# Mutational analysis of a nanobody against a bacterial CYTH domain-containing protein

The target, a bacterial CYTH domain-containing protein: MKNIELKVKINSIRGIAGLLKKLHAKHRGVLKQIDTYYNDKEGRLKIREVNGKYFEKIFYKRPDKESSKISFYTVSKIKKPQLQKEKSFLKKALGEKVIVEKQRELWILKNTRVHLDRVKHLGNFLELETEVEKAGKNAEREHKEIIDQLNLSKYKPFAKSYSDMLMN

The starting nanobody (both chains numbered sequentially): QVQLQESGGGLVQPGGSLRLSCAASGSVLLIDLIGWYRQVPGKERELVATIARSGIPLFADSARGRFTISRGNAKNTVYLQMNNLKPEDTAVYYCWSVIFLAEVEETWGQGTQVTVSS

Computed backbone of the complex, before any changes:
Amino acid sequence: MKNIELKVKINSIRGIAGLLKKLHAKHRGVLKQIDTYYNDKEGRLKIREVNGKYFEKIFYKRPDKESSKISFYTVSKIKKPQLQKEKSFLKKALGEKVIVEKQRELWILKNTRVHLDRVKHLGNFLELETEVEKAGKNAEREHKEIIDQLNLSKYKPFAKSYSDMLMN
Amino acid sequence: QVQLQESGGGLVQPGGSLRLSCAASGSVLLIDLIGWYRQVPGKERELVATIARSGIPLFADSARGRFTISRGNAKNTVYLQMNNLKPEDTAVYYCWSVIFLAEVEETWGQGTQVTVSS
């Protein structure tokens, strides 16, 4: 079951956070995430670091046929002492393609996650993710109400990932 | 606070199938990843599969091709379907979740035994 999502570029995180507070949304915390993408034939290898405490290597493997929409994703967890060795090896072997560094502030409003992101070299973004499993038949209405309450219609929606934005 | 409750373990013959279930409760809107680890006695817990908030499944190499992971509709339940089971799949299987906030908050279930006898 797919959640209802929106991503927009915003001017001020503090301004939106002020609106969220007035709406009685709950501030749940901040995370730092660094995704380092490495060159391979198709650019499908990354290391993810979360809060300096959680590390994983994600390898995207597609079938030989280009028409397949199914991607095969593998993951292996990296222990902290091995992180720099893994990163140095991949940098030397493949080279770095792009680094996505973000700070995410999480707010909960009703059944919706509101992400306030500071993305290095890209600026500030807001993502909404309305949980269809929790909101049920009201999910689309809740999503639209939150867009209105946060005055998000004036911002341009983005479909691209932060990594795609950084690569132009 | 997240609570995880596993079910579906048991004894199965080689080549058989089992479906494990994990019911999540509490702060489930905060969960970033949920999935399964397994542990053979004397070894560390190893990742089997996870499913992200986007619904995309990720698999360890050992699980790829034989196992699938999915979410239940209208439930905070995650399923691990294990097919073509082998004696080396014998382990305690743990449901696991993580919340990425200021800290990394991991939660583990109690575990469910899977035994593949030959």
């Amino acid at each position: 079951m797919k959640n209802i999502e929106l991503k927009v570029k915003i001017n001020s995180i503090r301004g939106i956070a002020g609106l969220l507070k007035k709406l009685h949304a709950k501030h749940r915390g901040v995370l730092k995430q660094i995704d380092t993408y490495y060159n391979d034939k198709e650019g499908r290898l990354k290391i993810r670091e979360v809060n300096g405490k959680y590390f994983e290597k994600i390898f995207y493997k597609r079938p030989d046929k280009e028409s397949s929409k199914i991607s095969f994703y593998t993951v292996s967890k990296i222990k902290k002492p091995q992180l720099q060795k893994e990163k140095s090896f991949l940098k030397k072997a493949l080279g770095e393609k792009v680094i996505v560094e973000k700070q995410r502030e999480l707010w909960i409003l009703k059944n919706t996650r509101v992400h306030l992101d500071r993305v290095k070299h890209l600026g500030n973004f807001l993502e909404l993710e309305t949980e269809v499993e929790k909101a049920g038949k009201n999910a689309e209405r809740e999503h639209k109400e939150i867009i209105d309450q946060l005055n998000l219609s004036k911002y341009k929606p983005f479909a691209k990932s932060y990594s795609d934005m950084l690569m132009n | 606070q997240v609570q995880l409750q596993e079910s579906g373990g048991g004894l199965v013959q080689p080549g058989g199938s089992l479906r494990l279930s994990c019911a999540a409760s509490g702060s489930v809107l905060l969960i970033d990843l949920i999935g399964w680890y397994r542990q053979v006695p004397g070894k560390e817990r190893e990742l089997v599969a996870t499913i992200a908030r986007s619904g995309i499944p990720l698999f360890a190499d050992s699980a790829r091709g034989r196992f699938t992971i999915s979410r239940g509709n209208a439930k905070n339940t995650v399923y691990l379907q294990m097919n073509n089971l082998k004696p080396e799949d014998t382990a305690v299987y743990y449901c696991w979740s993580v919340i990425f906030l200021a800290e990394v908050e991991e939660t583990w279930g109690q575990g469910t035994q899977v035994t593949v006898s030959s």

All structures here are modeled, and the effects on binding are computed estimates that no experiment has tested.

## Leu30 to Tyr

The first step replaces Leu30, a CDR1 residue of the nanobody that rests against the target's Arg28 and Ile108. With Tyr in the sequence, predicted affinity is much lower, and the starting sequence remains the working design. No reliable complex emerges, so the cause is uncertain, but the ring may be too large for this site.

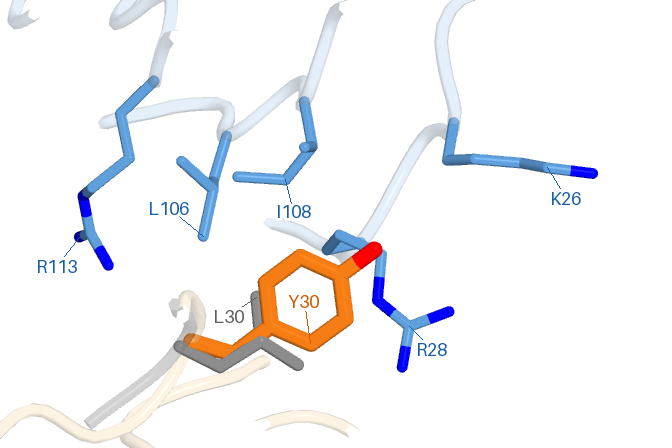
Leu30 to Tyr, with the old side chain in gray, the new one in orange and target residues, including Arg28 and Ile108, in blue. In every panel, a dashed line is a polar contact in that particular model; the text goes by what most predictions agree on, which may be fewer bonds.

## Leu29 to Arg and Leu30 to Ser

In CDR1, Leu29 touches the target's Glu131 and hydrogen-bonds through its backbone to Arg113, while Leu30 meets Arg28 and Ile108. This pair counts as a heavy loss for predicted binding and is dropped. The model finds no dependable pose. Lost nonpolar contact or added positive charge near Arg113 could be responsible, but the two mutations cannot be separated.

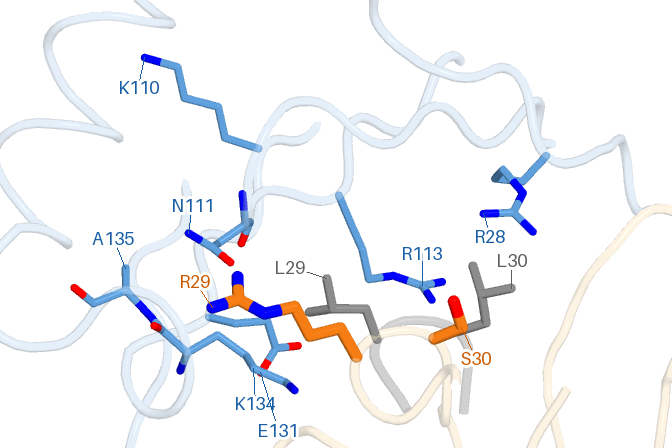
Leu29 to Arg and Leu30 to Ser, laid onto the earlier pose near the target's Arg28, Arg113 and Glu131.

## Leu58 to Ala and Val104 to Gly

Leu58 in CDR2 lies against the target's Tyr73 and Val75, and Val104 in CDR3 against Tyr54. The expectation is that shortening both leaves binding essentially unchanged, and neither mutation is kept. Ala58 still reaches Val75, while Gly104 makes no lasting contact. Nearby, the nanobody's Leu101 and Ala102 lose backbone hydrogen bonds, but Leu101 gains packing on the target's Val30 and Leu31, which may compensate.

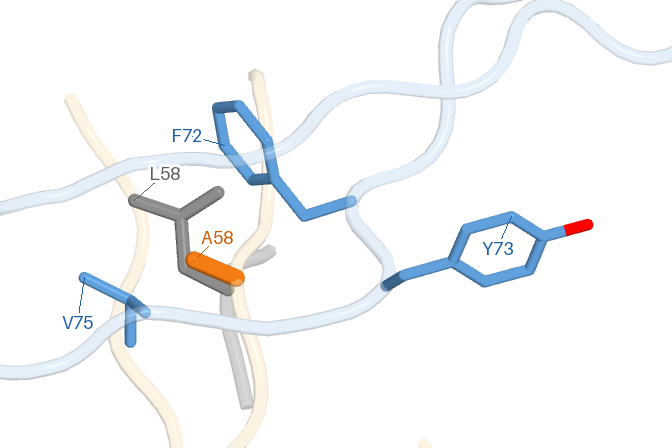
Leu58 to Ala beside the target's Phe72, Tyr73 and Val75.

## Val104 to Ala

Here only Val104, the CDR3 residue against the target's Tyr54, is shortened. Relative to the working design, Ala is predicted to disfavor complex formation, and Val stays. The binding mode becomes uncertain. Reduced packing on Tyr54 would be an incomplete explanation, since the still smaller Gly is tolerated in the company of Ala58.

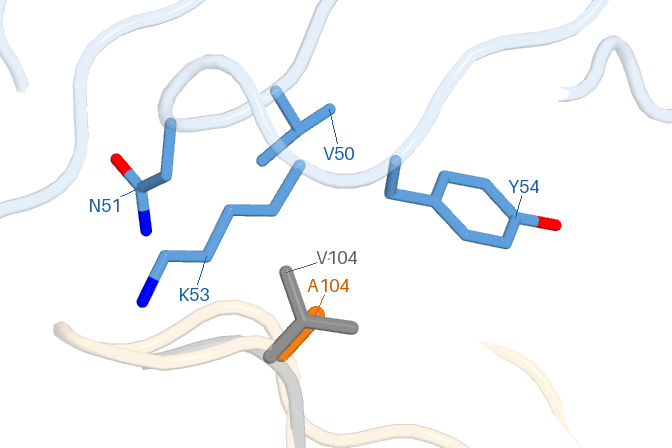
Val104 to Ala near the target's Lys53 and Tyr54.

## Leu58 to Val

This step returns to Leu58 and its contact with the target's Tyr73 and Val75. The variant probably binds far more loosely than the working design, according to the model, and is discarded. It has no trustworthy pose. Because Ala is accepted in the earlier pair, shape may matter more than lost bulk: Val branches next to the backbone, where neighboring Phe59 hydrogen-bonds to the target.

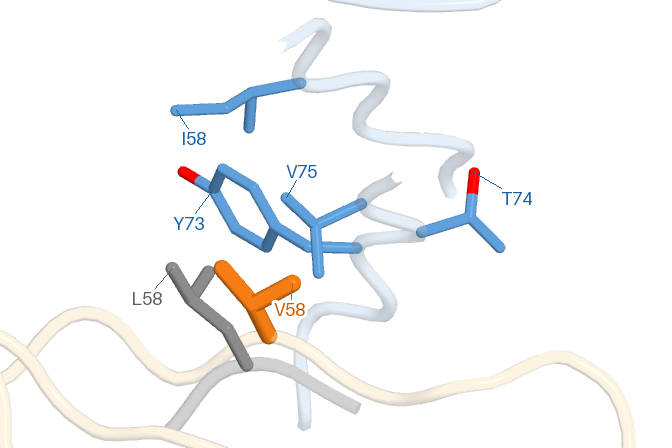
Leu58 to Val beside the target's Tyr73, Thr74 and Val75.

## Leu30 to Ile and Val104 to Ile

Two conservative mutations alter Leu30, which contacts the target's Arg28 and Ile108, and Val104, which contacts Tyr54. Once both are present, computed affinity falls sharply, so neither is retained. No convincing complex forms in the model. Both residues remain hydrophobic, which suggests that at least one site is sensitive to side-chain shape.

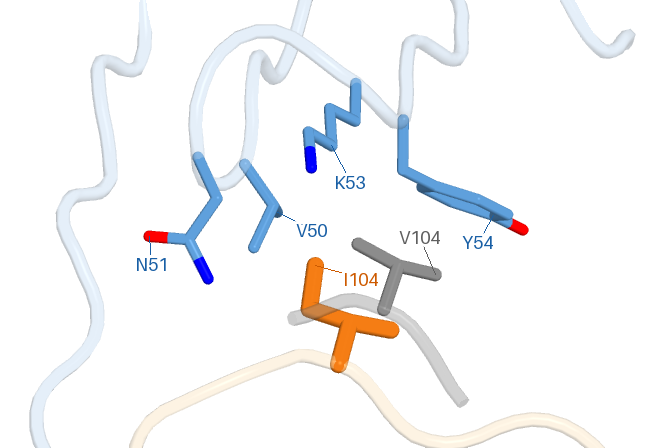
Val104 to Ile, laid onto the earlier pose near the target's Lys53 and Tyr54.

## Leu101 to Ser

Leu101 in CDR3 packs against the target's Arg28, Gly29 and Leu106, and its backbone hydrogen-bonds to Asn51. Ser rates as neutral for predicted binding and is not adopted. It keeps the Asn51 bond but gives up the packing, and the nanobody's Ala102 loses its backbone bond to the target's Val30. Leu apparently gains little from this surface.

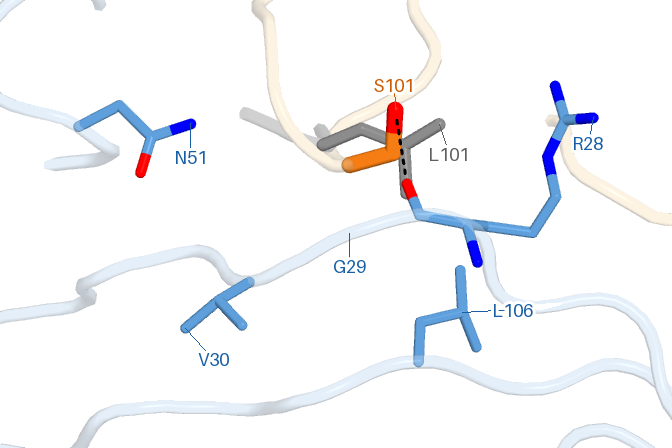
Leu101 to Ser among the target's Arg28, Gly29, Asn51 and Leu106.

## Glu103 to Asp

Glu103 in CDR3 forms a salt bridge with the target's Lys53. The estimate is that Asp strengthens binding, and it enters the working design. Asp103 preserves the salt bridge, packs against Lys53 and adds a backbone hydrogen bond to Asn51. The shorter, less flexible side chain plausibly holds the same charge pair with the loop closer to the target.

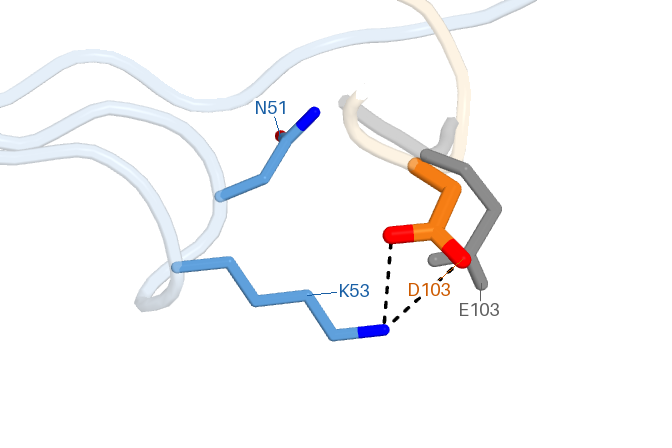
Glu103 to Asp beside the target's Asn51 and Lys53.

## Leu101 to Phe

Leu101, against the target's Arg28, Gly29 and Leu106, now becomes aromatic. Compared with the working design, Phe appears in the model to favor complex formation, and it is carried forward. The ring covers Gly29, Val30, Leu31, Arg104 and Leu106 of the target, although the backbone bonds to Asn51 and, from Ala102, to Val30 disappear. A broad, flat side chain probably fills this largely nonpolar patch as neither Leu nor Ser can.

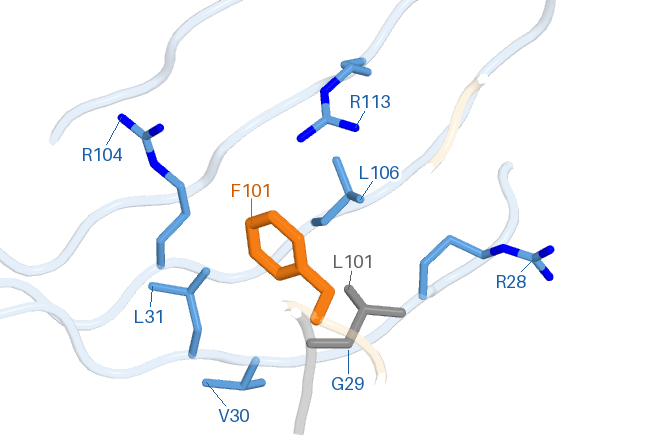
Leu101 to Phe among the target's Gly29, Val30, Leu31, Arg104 and Leu106.

## Leu58 to Gly and Phe59 to His

In the working design, Leu58 touches the target's Ile58, Tyr73 and Val75, while Phe59 pairs backbone to backbone with Tyr73 and Val75. The double mutant is predicted to bind more tightly, and both mutations are kept. Gly58 only grazes the target, and His59 maintains the backbone bonds. Removing a side chain may let the two backbones settle together, but no new contact explains the gain and neither mutation can claim it alone.

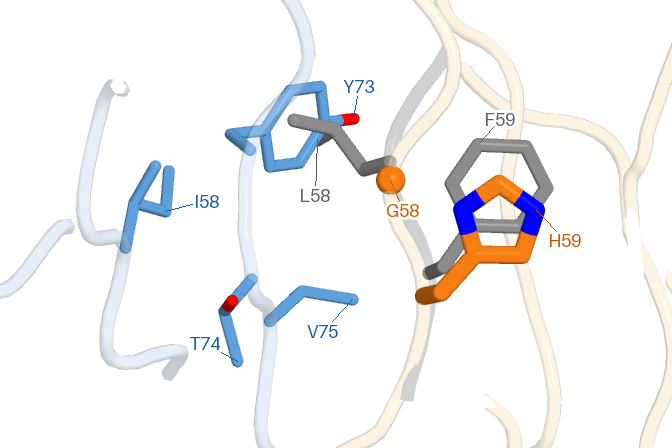
Leu58 to Gly and Phe59 to His along the target's Tyr73, Thr74 and Val75.

## Phe101 to Leu

This step restores the original residue in place of Phe101, whose ring spans the target's Gly29 to Leu31, Arg104 and Leu106. With Leu back, expected affinity is far lower, and Phe stays. Leu101 packs only on Arg28 and Leu106. The backbone bonds to Asn51 and Val30 return, as does a salt bridge from the nanobody's Glu106 to the target's Lys77, yet these evidently cannot replace the aromatic packing.

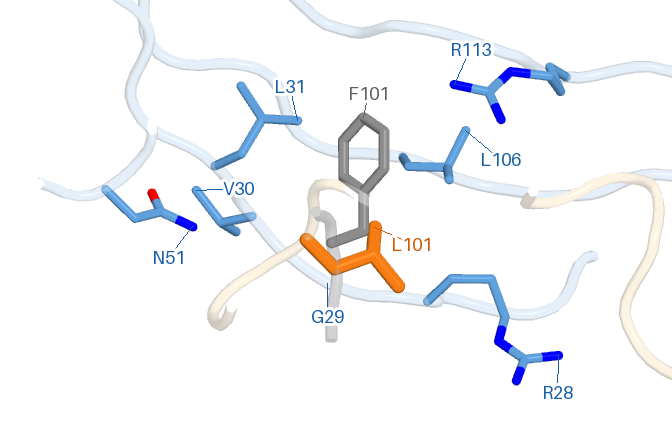
Phe101 to Leu near the target's Arg28, Val30, Leu31 and Leu106.

## Arg53 to Gly and Asp103 to Leu

Arg53 in CDR2 forms salt bridges with the target's Glu129 and Glu131 while lying against the like-charged Arg113, and Asp103 pairs with the target's Lys53. The combination is a major loss for modeled binding and is rejected. No credible pose remains. Removing charge pairs from two loops at once is a likely cause, although each mutation's share is unknown.

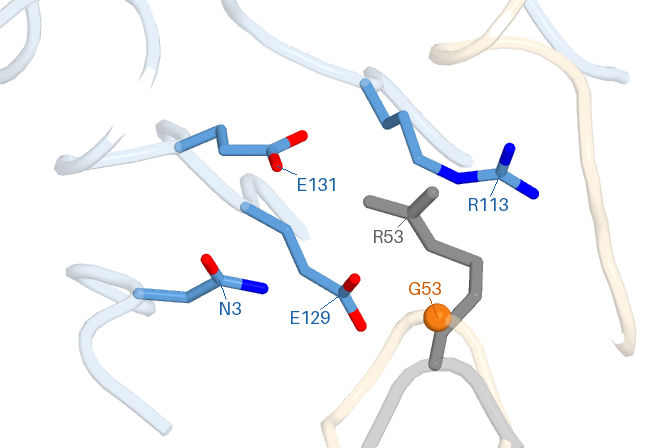
Arg53 to Gly near the target's Arg113, Glu129 and Glu131.

## Gly58 to Phe and Val104 to Leu

Gly58 makes only glancing contact with the target's Tyr73 and Val75, whereas Val104 sits against Lys53 and Tyr54. The prediction is that enlarging both greatly weakens binding, so the working design stands. The model cannot place this variant reliably. Crowding at either site is possible, and would fit the small residues accepted at position 58.

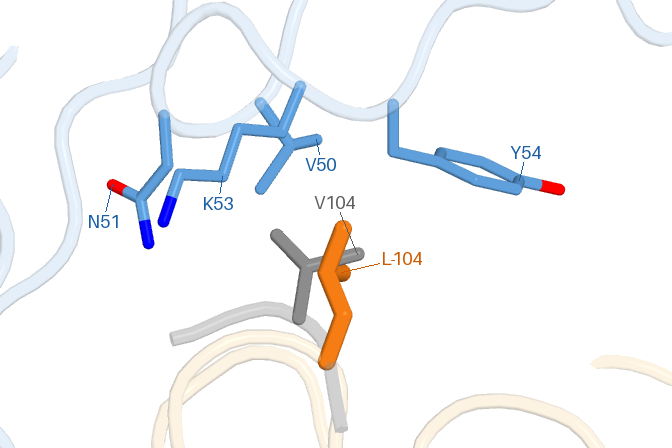
Val104 to Leu near the target's Lys53 and Tyr54.

## Leu30 to Asp

A negative charge replaces Leu30, the CDR1 residue against the target's Arg28 and Ile108. Relative to the working design, predicted complex formation seems unaffected, and Leu is retained. Asp30 forms a salt bridge with Arg28, while the nanobody's Leu29 leaves the target's Ile108, Arg113 and Glu131 for Lys134. The new charge pair may offset these losses, an option unavailable to Tyr, Ser or Ile.

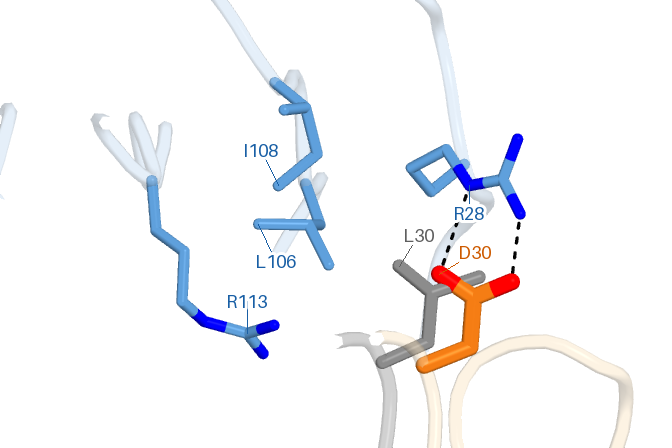
Leu30 to Asp beside the target's Arg28 and Ile108.

## Ile56 to Arg

Ile56 in CDR2 rests on the target's Tyr73. In predicted binding, the Arg variant is probably indistinguishable from the working design, and it is set aside. Arg56 hardly reaches Tyr73, and Leu29 loses the target's Ile108. Elsewhere, Phe100 gains a backbone bond to the target's Asn51 and Glu106 a salt bridge to Lys77, so small gains and losses may cancel.

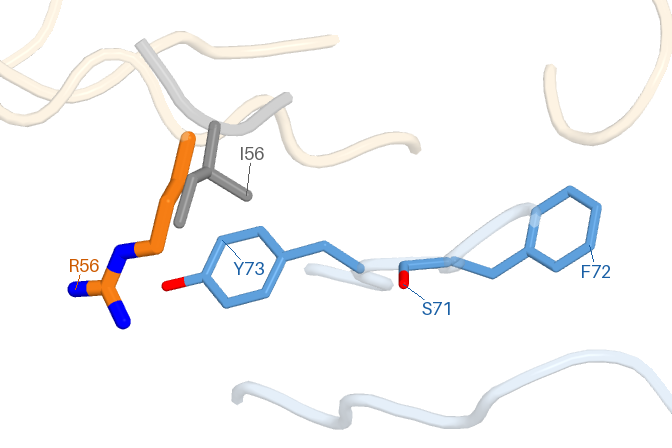
Ile56 to Arg near the target's Ser71, Phe72 and Tyr73.

## Thr50 to Ser and Arg53 to His

In CDR2, Thr50 brushes the target's Tyr73 and Val75, and Arg53 bridges Glu129 and Glu131 next to Arg113. With both mutations in place, computed affinity is about the same, and neither is adopted. Ser50 remains marginal. His53 still packs on Arg113 and hydrogen-bonds to Glu129 and, through its backbone, to Asn3, while the nanobody's Arg71 picks up Glu131. These contacts, with less repulsion from Arg113, may make up for the lost salt bridges.

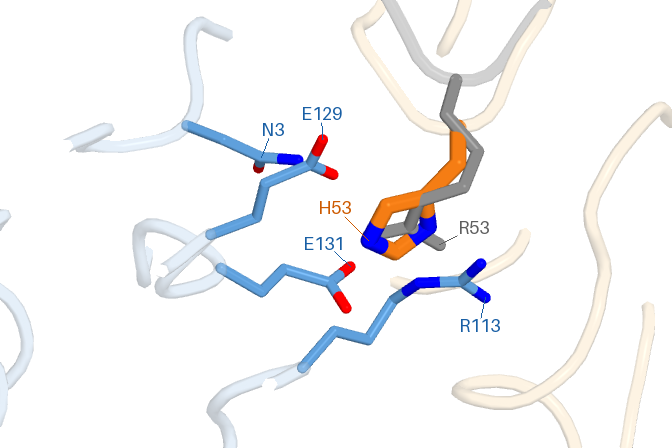
Arg53 to His among the target's Asn3, Arg113, Glu129 and Glu131.

## Leu33 to Phe and Ile56 to Val

Leu33 in CDR1 contacts the target's Tyr54, and Ile56 in CDR2 contacts Tyr73. This pair ranks as a severe loss for predicted binding and is not kept. Val56 still packs on Tyr73, but Phe33 only skims Tyr54, Glu56 and Tyr73, and the nanobody's Leu29 slips from Ile108 and Glu131 to Lys134. A new bond from its Tyr37 to the target's Lys77 does not compensate. The ring may displace CDR1, although a contribution from Val56 cannot be excluded.

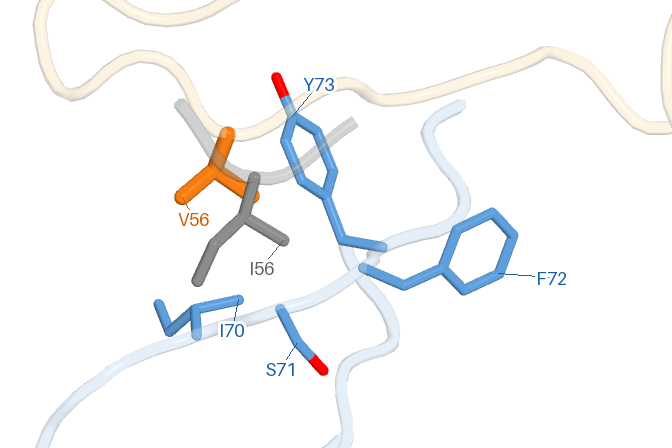
Ile56 to Val near the target's Ile70, Phe72 and Tyr73.

## Leu33 to Gln and Ala52 to Pro

Leu33 again starts against the target's Tyr54, while Ala52 in CDR2 scarcely touches Tyr73. The model suggests that these mutations strengthen binding, and both join the working design. Gln33 hydrogen-bonds to the target's Glu56, and Pro52 packs on Tyr73. The amide offers the acid a partner that neither Leu nor Phe can, and proline may also stiffen CDR2, but their separate contributions are unresolved.

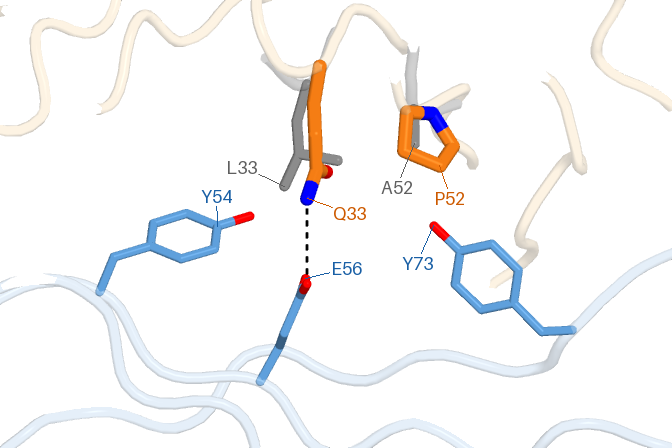
Leu33 to Gln and Ala52 to Pro near the target's Tyr54, Glu56 and Tyr73.

## The resulting design

The best design overall carries Gln33, Pro52, Gly58, His59, Phe101 and Asp103. It has a confidently modeled interface and is predicted to bind far better than the starting nanobody.

Its sequence is: QVQLQESGGGLVQPGGSLRLSCAASGSVLLIDQIGWYRQVPGKERELVATIPRSGIPGHADSARGRFTISRGNAKNTVYLQMNNLKPEDTAVYYCWSVIFFADVEETWGQGTQVTVSS

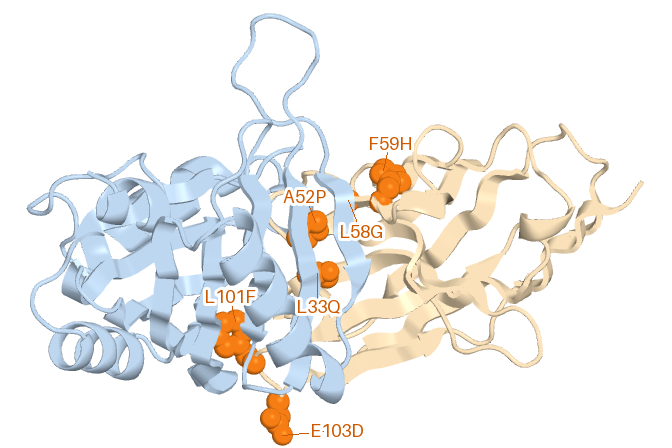
The final complex, with the target in pale blue, the nanobody in pale orange and the side chains that differ from the start as orange spheres.

## What the target asks of a binder

The best-supported preferences lie in CDR3. The predictions favor an aromatic ring at position 101, covering the target's Gly29 to Leu31, Arg104 and Leu106, and a short acid at 103 against Lys53. Trp96, Phe100 and Val104 pack around the target's Tyr54, and no variant that replaces Val104 improves predicted binding.

CDR2 pairs its backbone with the target's Tyr73 and Val75. Here the predictions favor Gly58 together with His59, and Pro52 together with a hydrogen-bond donor, Gln33 of CDR1, facing the target's Glu56. Position 53 appears to need a residue that can pack on Arg113 and bond to Glu129, as Arg and His both do. In CDR1, position 30 accepts Leu for packing or Asp for pairing with the target's Arg28. The nanobody's Asp32 and Glu44 form salt bridges with Arg113 and Lys79, although neither is varied here.

The predictions argue against Tyr at 30, Val at 58, Ala at 104 and a return to Leu at 101. With less certainty about which mutation is responsible, they also disfavor enlarging 58 and 104 together, combining Phe33 with Val56, and stripping the polar side chains from both 53 and 103.